Side-chain substitutions in a nanobody against a Rhodobacterales cold-shock protein

The starting design is a 126-residue nanobody, modelled against the aromatic strand surface of a cold-shock protein from Rhodobacterales. All structures and outcomes here are computed predictions, not assay results.

Target sequence: MANGTVKWFNATKGFGFIQPEHGSKDIFLHISAVERAGISRIDDGQKVTFDVETGRDGRESATNLALA

Starting nanobody: EVQLVESGGGLVQPGGSLRLSCAASGRTSGIAAMAWYRQAPGKGRELVAGIFPNVGAYYADSVKGRFTISRDNAKNTLYLQMNSLRPEDTAVYYCAAFEPFRGGGSIGPDDVIEYWGQGTLVTVSS

Backbone model:
Amino acid sequence: MANGTVKWFNATKGFGFIQPEHGSKDIFLHISAVERAGISRIDDGQKVTFDVETGRDGRESATNLALA
Amino acid sequence: EVQLVESGGGLVQPGGSLRLSCAASGRTSGIAAMAWYRQAPGKGRELVAGIFPNVGAYYADSVKGRFTISRDNAKNTLYLQMNSLRPEDTAVYYCAAFEPFRGGGSIGPDDVIEYWGQGTLVTVSS
């Protein structure tokens, strides 16, 4: 479980990025993770907790998202 | 430097099917996500379905169970199989591709390069 802040999220495009509290790379946030968490709206600057899932191409994305 | 060309739109009766294609050409190696969006007359553009990093196939609730997205990496072509079409599916359908910049660990909204096709019209009417 990691902590971070939503850097930006565009609901029309369906994705954004989280700036993690620790680490240098922004974490991909997909609208499906927001929907799965039952969150109806997520704005820039929202503090969150999440797990990081790394895909086969090395890209990191947020799972198990929750508002902090 | 990436071009997207949609095809497969047309007029179809309610309950019918169409298959949209989006051929990508140029320097496609940096593309992280590809998706279909649609825009009905007088409305904003909305995400319909896409293939995103670590997510795989994503579908908007309005199309789940009716639409299937797929990608042929050898042909650099994204497909949208649309079944059980309804009049409310009438829209211009756009293919999009997204390439995040790799300029360090910080990615702002302006650090994602967006590529859009010209659109293909789908009309569902009797």
């Amino acid at each position: 479980m990691a902590n971070g802040t939503v850097k930006w999220f565009n609901a029309t495009k369906g994705f954004g990025f989280i700036q993690p509290e620790h680490g240098s790379k922004d974490i991909f946030l997909h609208i499906s993770a927001v929907e799965r968490a039952g969150i109806s709206r997520i704005d820039d600057g929202q503090k969150v907790t999440f797990d990081v899932e790394t895909g086969r191409d090395g890209r990191e994305s947020a799972t198990n998202l929750a508002l902090a | 430097e990436v071009q997207l060309v949609e095809s497969g739109g047309g007029l179809v009766q309610p309950g019918g099917s169409l298959r949209l294609s989006c051929a990508a050409s140029g320097r496609t190696s940096g593309i992280a996500a590809m998706a279909w969006y649609r825009q009905a007359p007088g409305k904003g553009r909305e995400l319909v379905a896409g293939i995103f990093p670590n997510v795989g196939a994503y579908y908007a609730d309005s199309v789940k169970g009716r639409f299937t997205i797929s990608r042929d990496n050898a042909k650099n072509t994204l497909y949208l199989q649309m079944n059980s079409l309804r009049p409310e599916d009438t829209a211009v359908y756009y293919c999009a591709a997204f390439e995040p910049f790799r300029g360090g660990g910080s990615i702002g909204p302006d650090d994602v390069i967006e590529y859009w096709g010209q659109g293909t019209l789908v009309t569902v009417s009797s």

Numbering is sequential along each chain, not by an antibody scheme. The binder's CDR3 covers target Trp8, Phe15 and Phe17 and forms backbone hydrogen bonds with the loop at Asp26. CDR2 lies over target Phe28 and His30, reaching both a helix and the strands that carry Glu53 and Ser61. CDR1 meets target Arg59, while binder Tyr37 and Glu114 hold target Lys13. Each candidate is made from, and compared with, the best design so far, called the parent. All substitutions are in the binder.

1. Ile107→Asn changes a CDR3 residue that rests on target Phe17 and makes backbone hydrogen bonds to Trp8 and Asp26. The predicted binding outcome, relative to the parent, is a loss. No reliable pose emerges, but a small polar amide probably covers Phe17 less well than a larger nonpolar surface does.

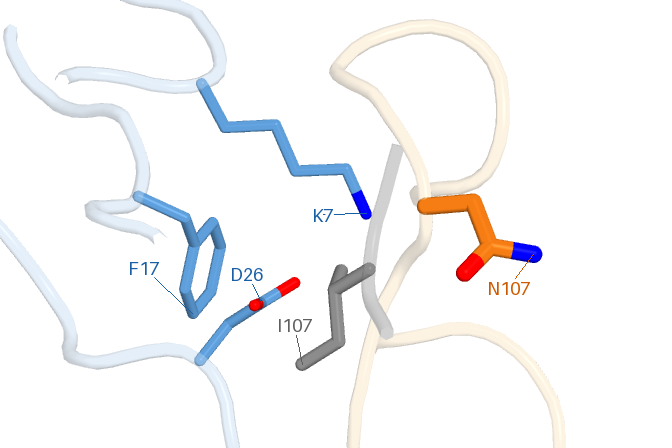
Ile107→Asn laid onto the parent's pose, with the old side chain in gray, the new one in orange, and target Lys7, Phe17 and Asp26 in blue. Each close-up shows one of several predicted models, with close polar atoms joined by dashes; the text counts only contacts that most of the models share.

2. Gly30→Leu adds a side chain at a CDR1 position that only grazes target Arg59. This variant is predicted to bind less tightly than the parent. Its placement is uncertain, so contacts do not explain the result; the loop may need the backbone freedom of glycine.

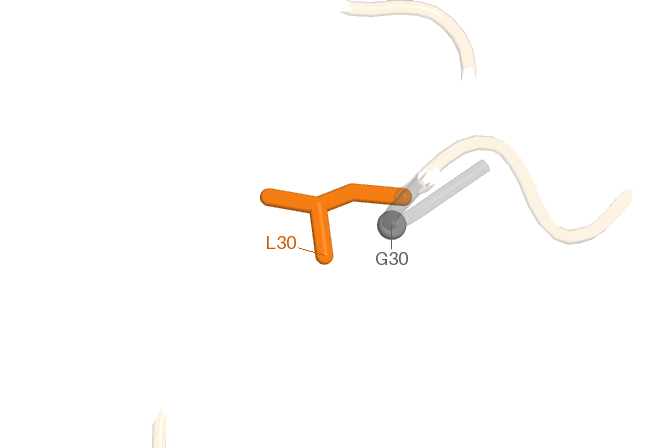
Gly30→Leu, with no target residue near enough to be drawn.

3. Tyr58→Met replaces a CDR2 ring that lies against target His30 and the helix residues Ile31, Ser32 and Glu35, hydrogen bonding to the last. With methionine in place, predicted affinity falls. The complex is not modelled with confidence. Methionine has neither the flat ring nor the hydroxyl, and either could matter here.

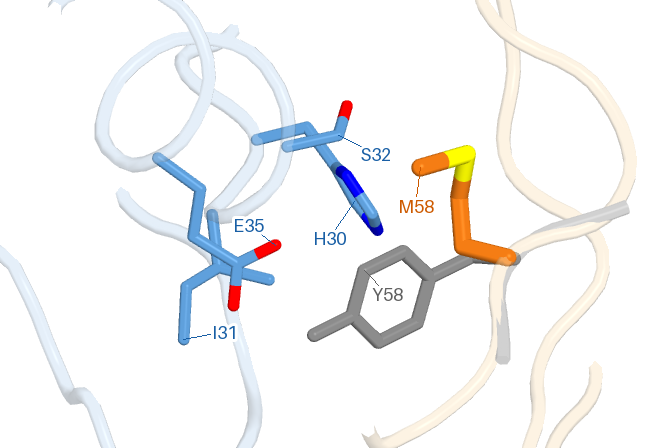
Tyr58→Met laid onto the parent's pose, beside target His30, Ile31, Ser32 and Glu35.

4. Pro109→Met alters a CDR3 residue seated on target Trp8. Against the parent, the computed outcome is a loss, with no dependable pose. Proline both stiffens a loop and sits well on aromatic rings, and a flexible methionine plausibly gives up these advantages.

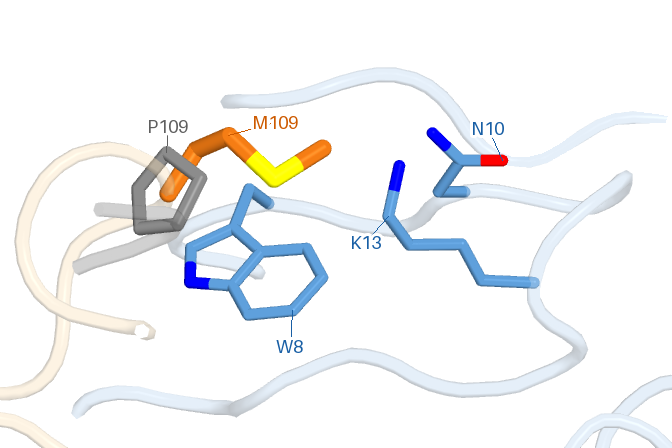
Pro109→Met, with target Trp8, Asn10 and Lys13.

5. Asn54→Phe + Pro100→Val changes two loops. In CDR2, Asn54 hydrogen bonds to target Ser61 and the backbone of Glu53, Gly55 and Arg59; in CDR3, Pro100 just brushes target Arg59. The variant is expected to bind far more tightly, and it becomes the parent. Phe54 lies against target Glu53, Thr54, Gly55, Arg59, Glu60 and Ser61, while Val100 only skims Phe17. Binder Arg102 gains packing with target Arg59 as Ala32 loses it, and binder Phe52 leaves target Phe28. A nonpolar ring may fill the site along these strands better than an amide does, though this candidate cannot separate the two substitutions.

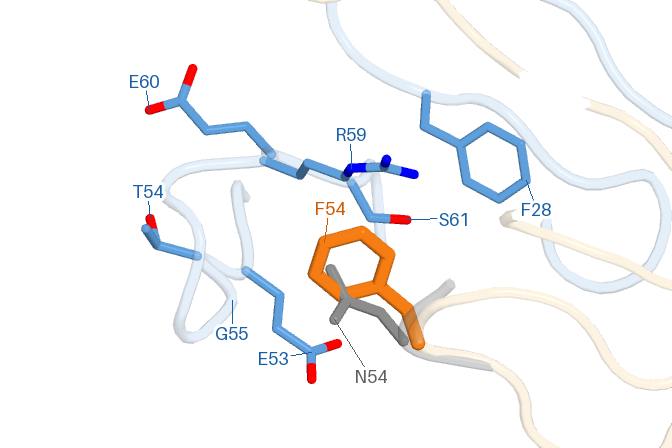
Asn54→Phe among target Phe28, Glu53 to Gly55, and Arg59 to Ser61.

6. Phe98→Leu swaps out the CDR3 ring that contacts target Phe15. With leucine there, modelled affinity falls sharply. No trustworthy structure results. Leucine is still hydrophobic, so the position probably depends on the reach or flat face of a ring.

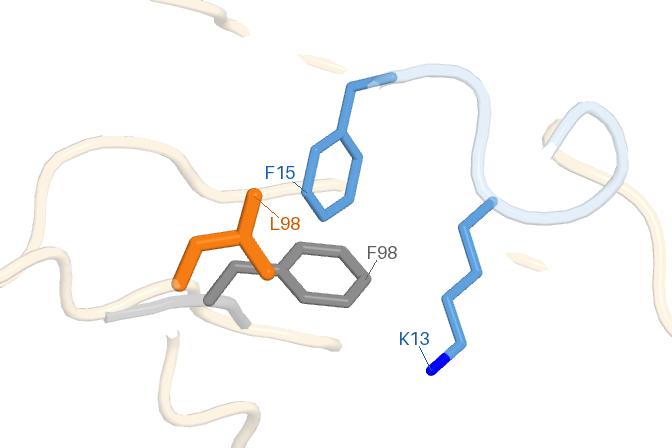
Phe98→Leu, with target Lys13 and Phe15.

7. Tyr58→Ser + Ile107→Lys changes the residue against the target's His30 and helix, along with the one on its Phe17. The predicted result is a large loss relative to the parent, and the pose is unresolved. Serine removes most of a packing surface and lysine brings charge beside an aromatic ring, but their shares of the cost are unknown.

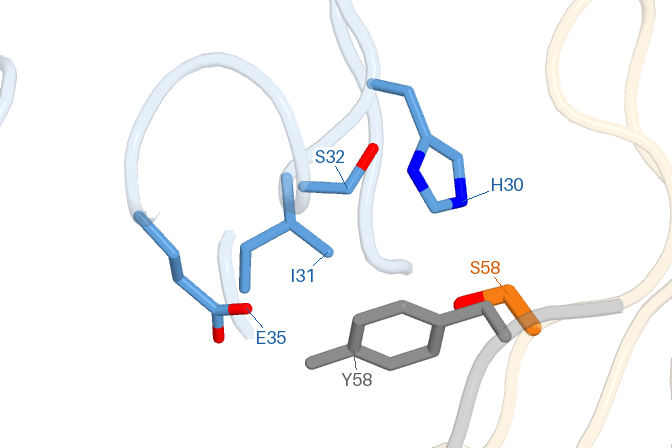
Tyr58→Ser, with target His30, Ile31, Ser32 and Glu35.

8. Phe54→His exchanges the ring lying along target Glu53 to Gly55 and Arg59 to Ser61. This variant is predicted to bind far less tightly than the parent. It cannot be placed reliably. Histidine is smaller and more polar, which suggests that aromatic character alone does not satisfy this site.

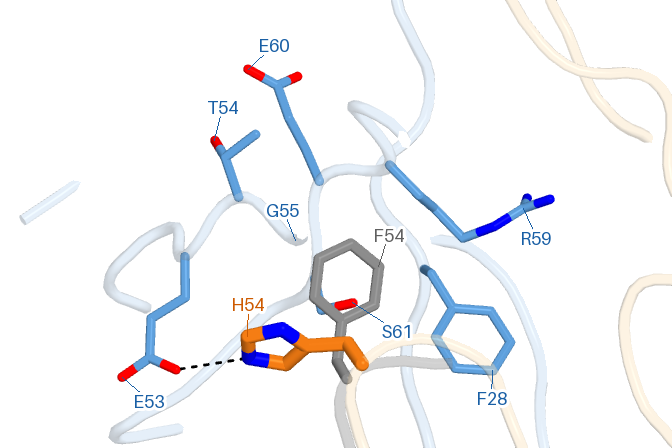
Phe54→His among target Phe28, Glu53 to Gly55, and Arg59 to Ser61.

9. Arg102→Gln neutralizes a CDR3 residue that leans on target Arg59 despite their like charges. On this substitution, computed affinity falls. Gln102 hardly reaches Arg59, so the lost packing may outweigh any relief from repulsion.

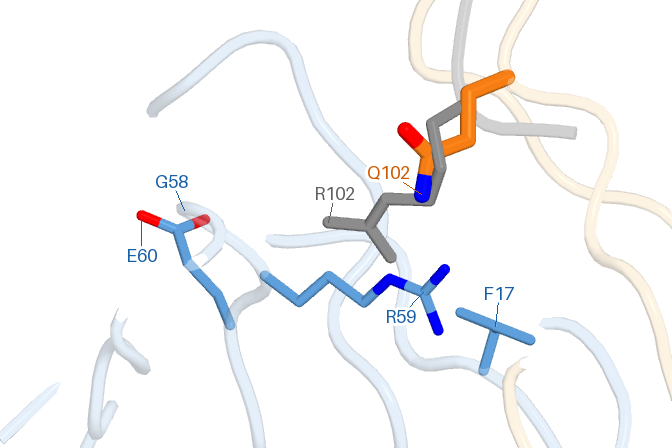
Arg102→Gln, with target Phe17, Gly58, Arg59 and Glu60.

10. Phe54→Tyr adds a hydroxyl to the CDR2 ring beside target Gly55 and Ser61. The modelled outcome, against the parent, is a large loss. Tyr54 hydrogen bonds to target Asp57 and the Arg59 backbone but gives up contact with Glu53 and Glu60, and binder Arg102 no longer packs against Arg59. Accommodating the hydroxyl probably moves the ring from its best position, at a cost the new bonds do not repay.

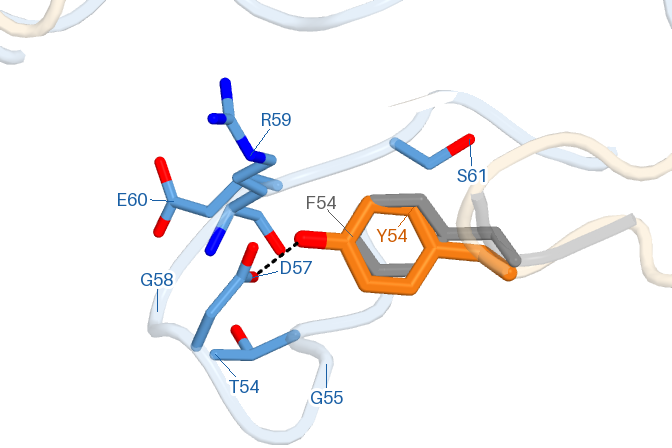
Phe54→Tyr, with target Thr54, Gly55 and Asp57 to Ser61.

11. Glu114→Lys reverses the charge of a CDR3 residue that forms a salt bridge with target Lys13. The variant is expected to bind much more weakly than the parent. There is no firm pose, but the likely cause is that an attractive pair becomes a repulsive one.

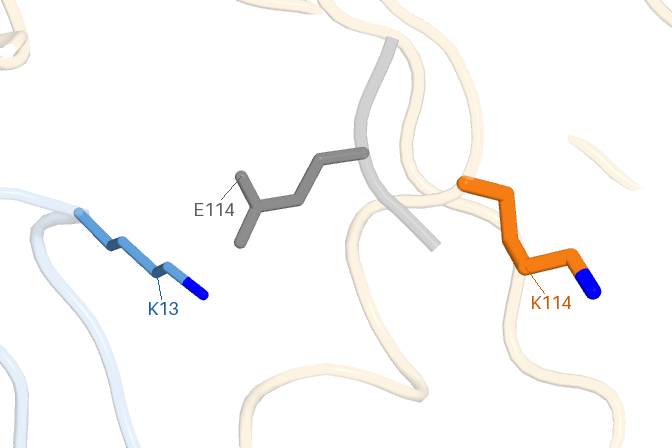
Glu114→Lys beside target Lys13.

12. Arg102→Gln + Ile107→Leu alters the CDR3 residues touching target Arg59 and Phe17, respectively. With both in the binder, predicted affinity drops steeply. Gln102 now touches and hydrogen bonds to Arg59, while Leu107 keeps the backbone bonds and Phe17 contact and adds packing against target Asp26. These contacts do not explain the drop. Since Arg102→Gln alone costs less, leucine's different shape may contribute, at least in this combination.

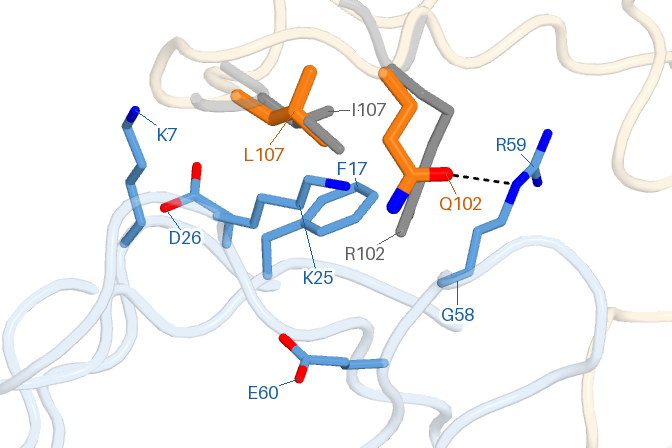
Arg102→Gln + Ile107→Leu, with target residues including Lys7, Phe17, Asp26 and Arg59.

13. Val55→Thr puts a hydroxyl in place of a methyl group where CDR2 meets target His30. Compared with the parent, the predicted outcome is a large loss, without a settled pose. The two side chains are nearly the same shape, so the cost of burying a polar group is a reasonable explanation.

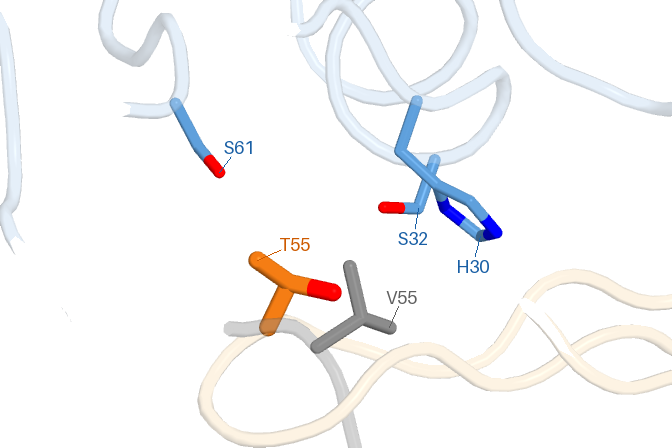
Val55→Thr, with target His30, Ser32 and Ser61.

14. Ile107→Tyr places a ring at the CDR3 position that covers target Phe17 and bonds through its backbone to Trp8 and Asp26. This variant is predicted to bind far more tightly, and it becomes the parent. Tyr107 keeps the same partners, but the surrounding loop adjusts: binder Val100 gains target Phe15 and Phe28, binder Phe98 gains target Lys13, and binder Arg102 leaves target Arg59. The broad ring may cover Phe17 better and seat CDR3 more fully on the aromatic surface.

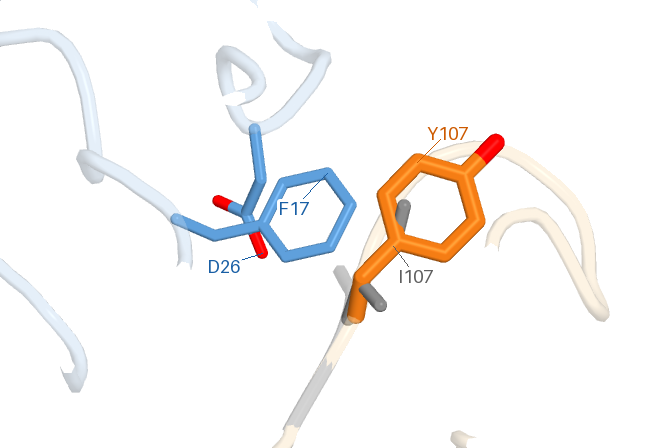
Ile107→Tyr, with target Phe17 and Asp26.

15. Ala32→Asp introduces a negative charge at a CDR1 position with no persistent target contact in the parent. With aspartate there, computed affinity rises, and the substitution is carried forward. Asp32 forms a salt bridge with target Arg59, the probable source of the gain.

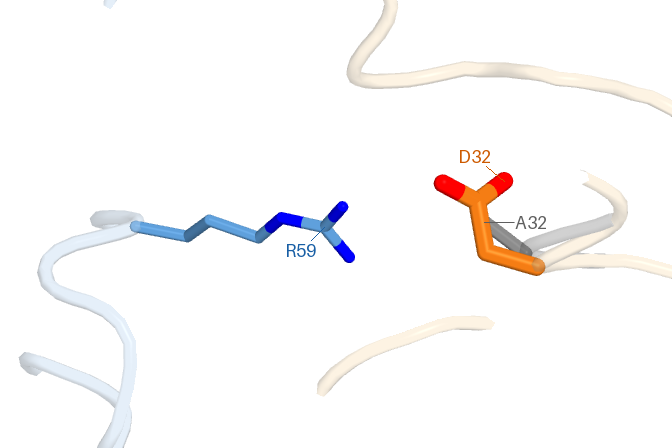
Ala32→Asp beside target Arg59.

16. Pro53→Val + Phe101→Ser replaces a CDR2 proline on target Phe28 and a CDR3 ring that touches target Phe17, Phe28 and Arg59. The computed result against the parent is a large loss, and the binder's position is uncertain. Removing the ring could uncover the aromatic surface and removing the proline could loosen CDR2, but neither is tested alone.

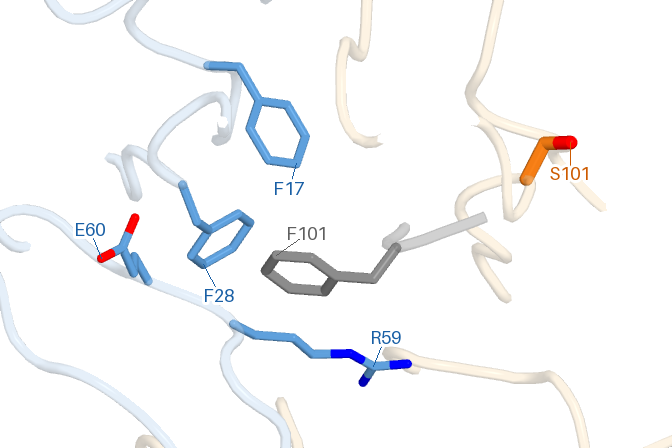
Phe101→Ser laid onto the parent's pose, with target Phe17, Phe28, Arg59 and Glu60.

17. Phe52→Gln changes a CDR2 residue that contacts target Phe15 and His30. The variant is expected to bind far less tightly than the parent. The pose shifts, with Gln52 touching target Phe28 and His30 and hydrogen bonding to Ser61. New contacts appear elsewhere, but binder Tyr37, Pro53 and Phe54 lose their packing with target Lys13, Phe28 and Arg59, respectively. The Phe52 ring seems to help set the position of the whole binder.

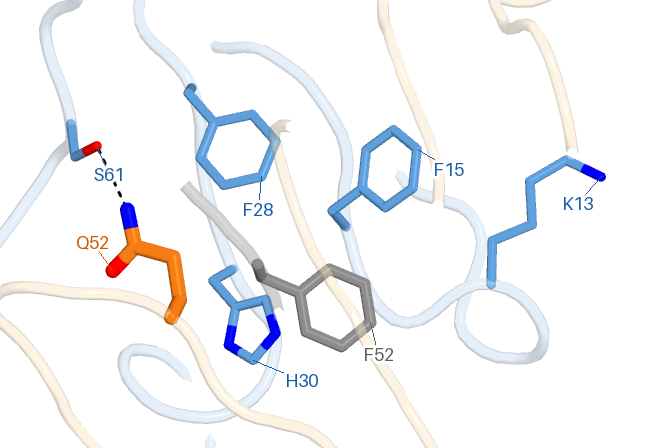
Phe52→Gln, with target Lys13, Phe15, Phe28, His30 and Ser61.

The best design overall is candidate 15, which carries Ala32→Asp + Asn54→Phe + Pro100→Val + Ile107→Tyr. Its interface is modelled with confidence, and its predicted binding is far better than that of the start.

Final nanobody: EVQLVESGGGLVQPGGSLRLSCAASGRTSGIDAMAWYRQAPGKGRELVAGIFPFVGAYYADSVKGRFTISRDNAKNTLYLQMNSLRPEDTAVYYCAAFEVFRGGGSYGPDDVIEYWGQGTLVTVSS

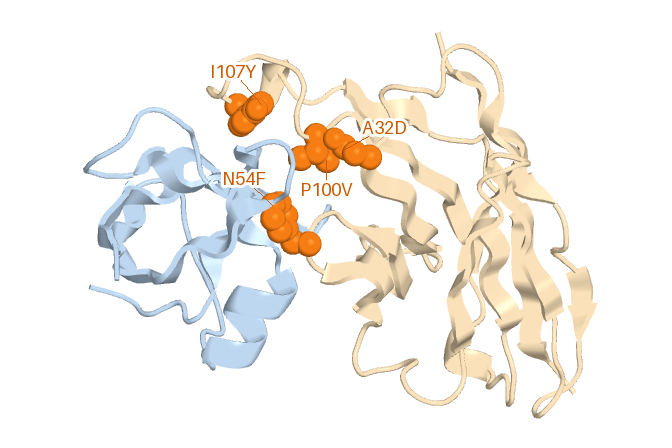
The final complex, with the target in pale blue, the binder in pale orange, and side chains that differ from the start as orange spheres.

The predictions favor a binder that covers the target's Trp8, Phe15, Phe17, Phe28 and His30 with rings and compact nonpolar groups. On the binder, that means aromatic side chains at 52, 98 and 107, valine at 55, proline at 109, and tyrosine at 58 against the target helix. Pro53, Val100 and Phe101 also line this surface, although they are varied only in paired substitutions. Position 54 does best with the plain ring of phenylalanine, well ahead of histidine or tyrosine. Acidic residues at binder positions 32 and 114 complement target Arg59 and Lys13, and glycine is preferred to leucine at 30.

The predictions disfavor trading these packing residues for smaller or more polar ones, and placing a positive charge opposite target Lys13. They also caution against accepting a new hydrogen bond at the expense of a well-seated ring.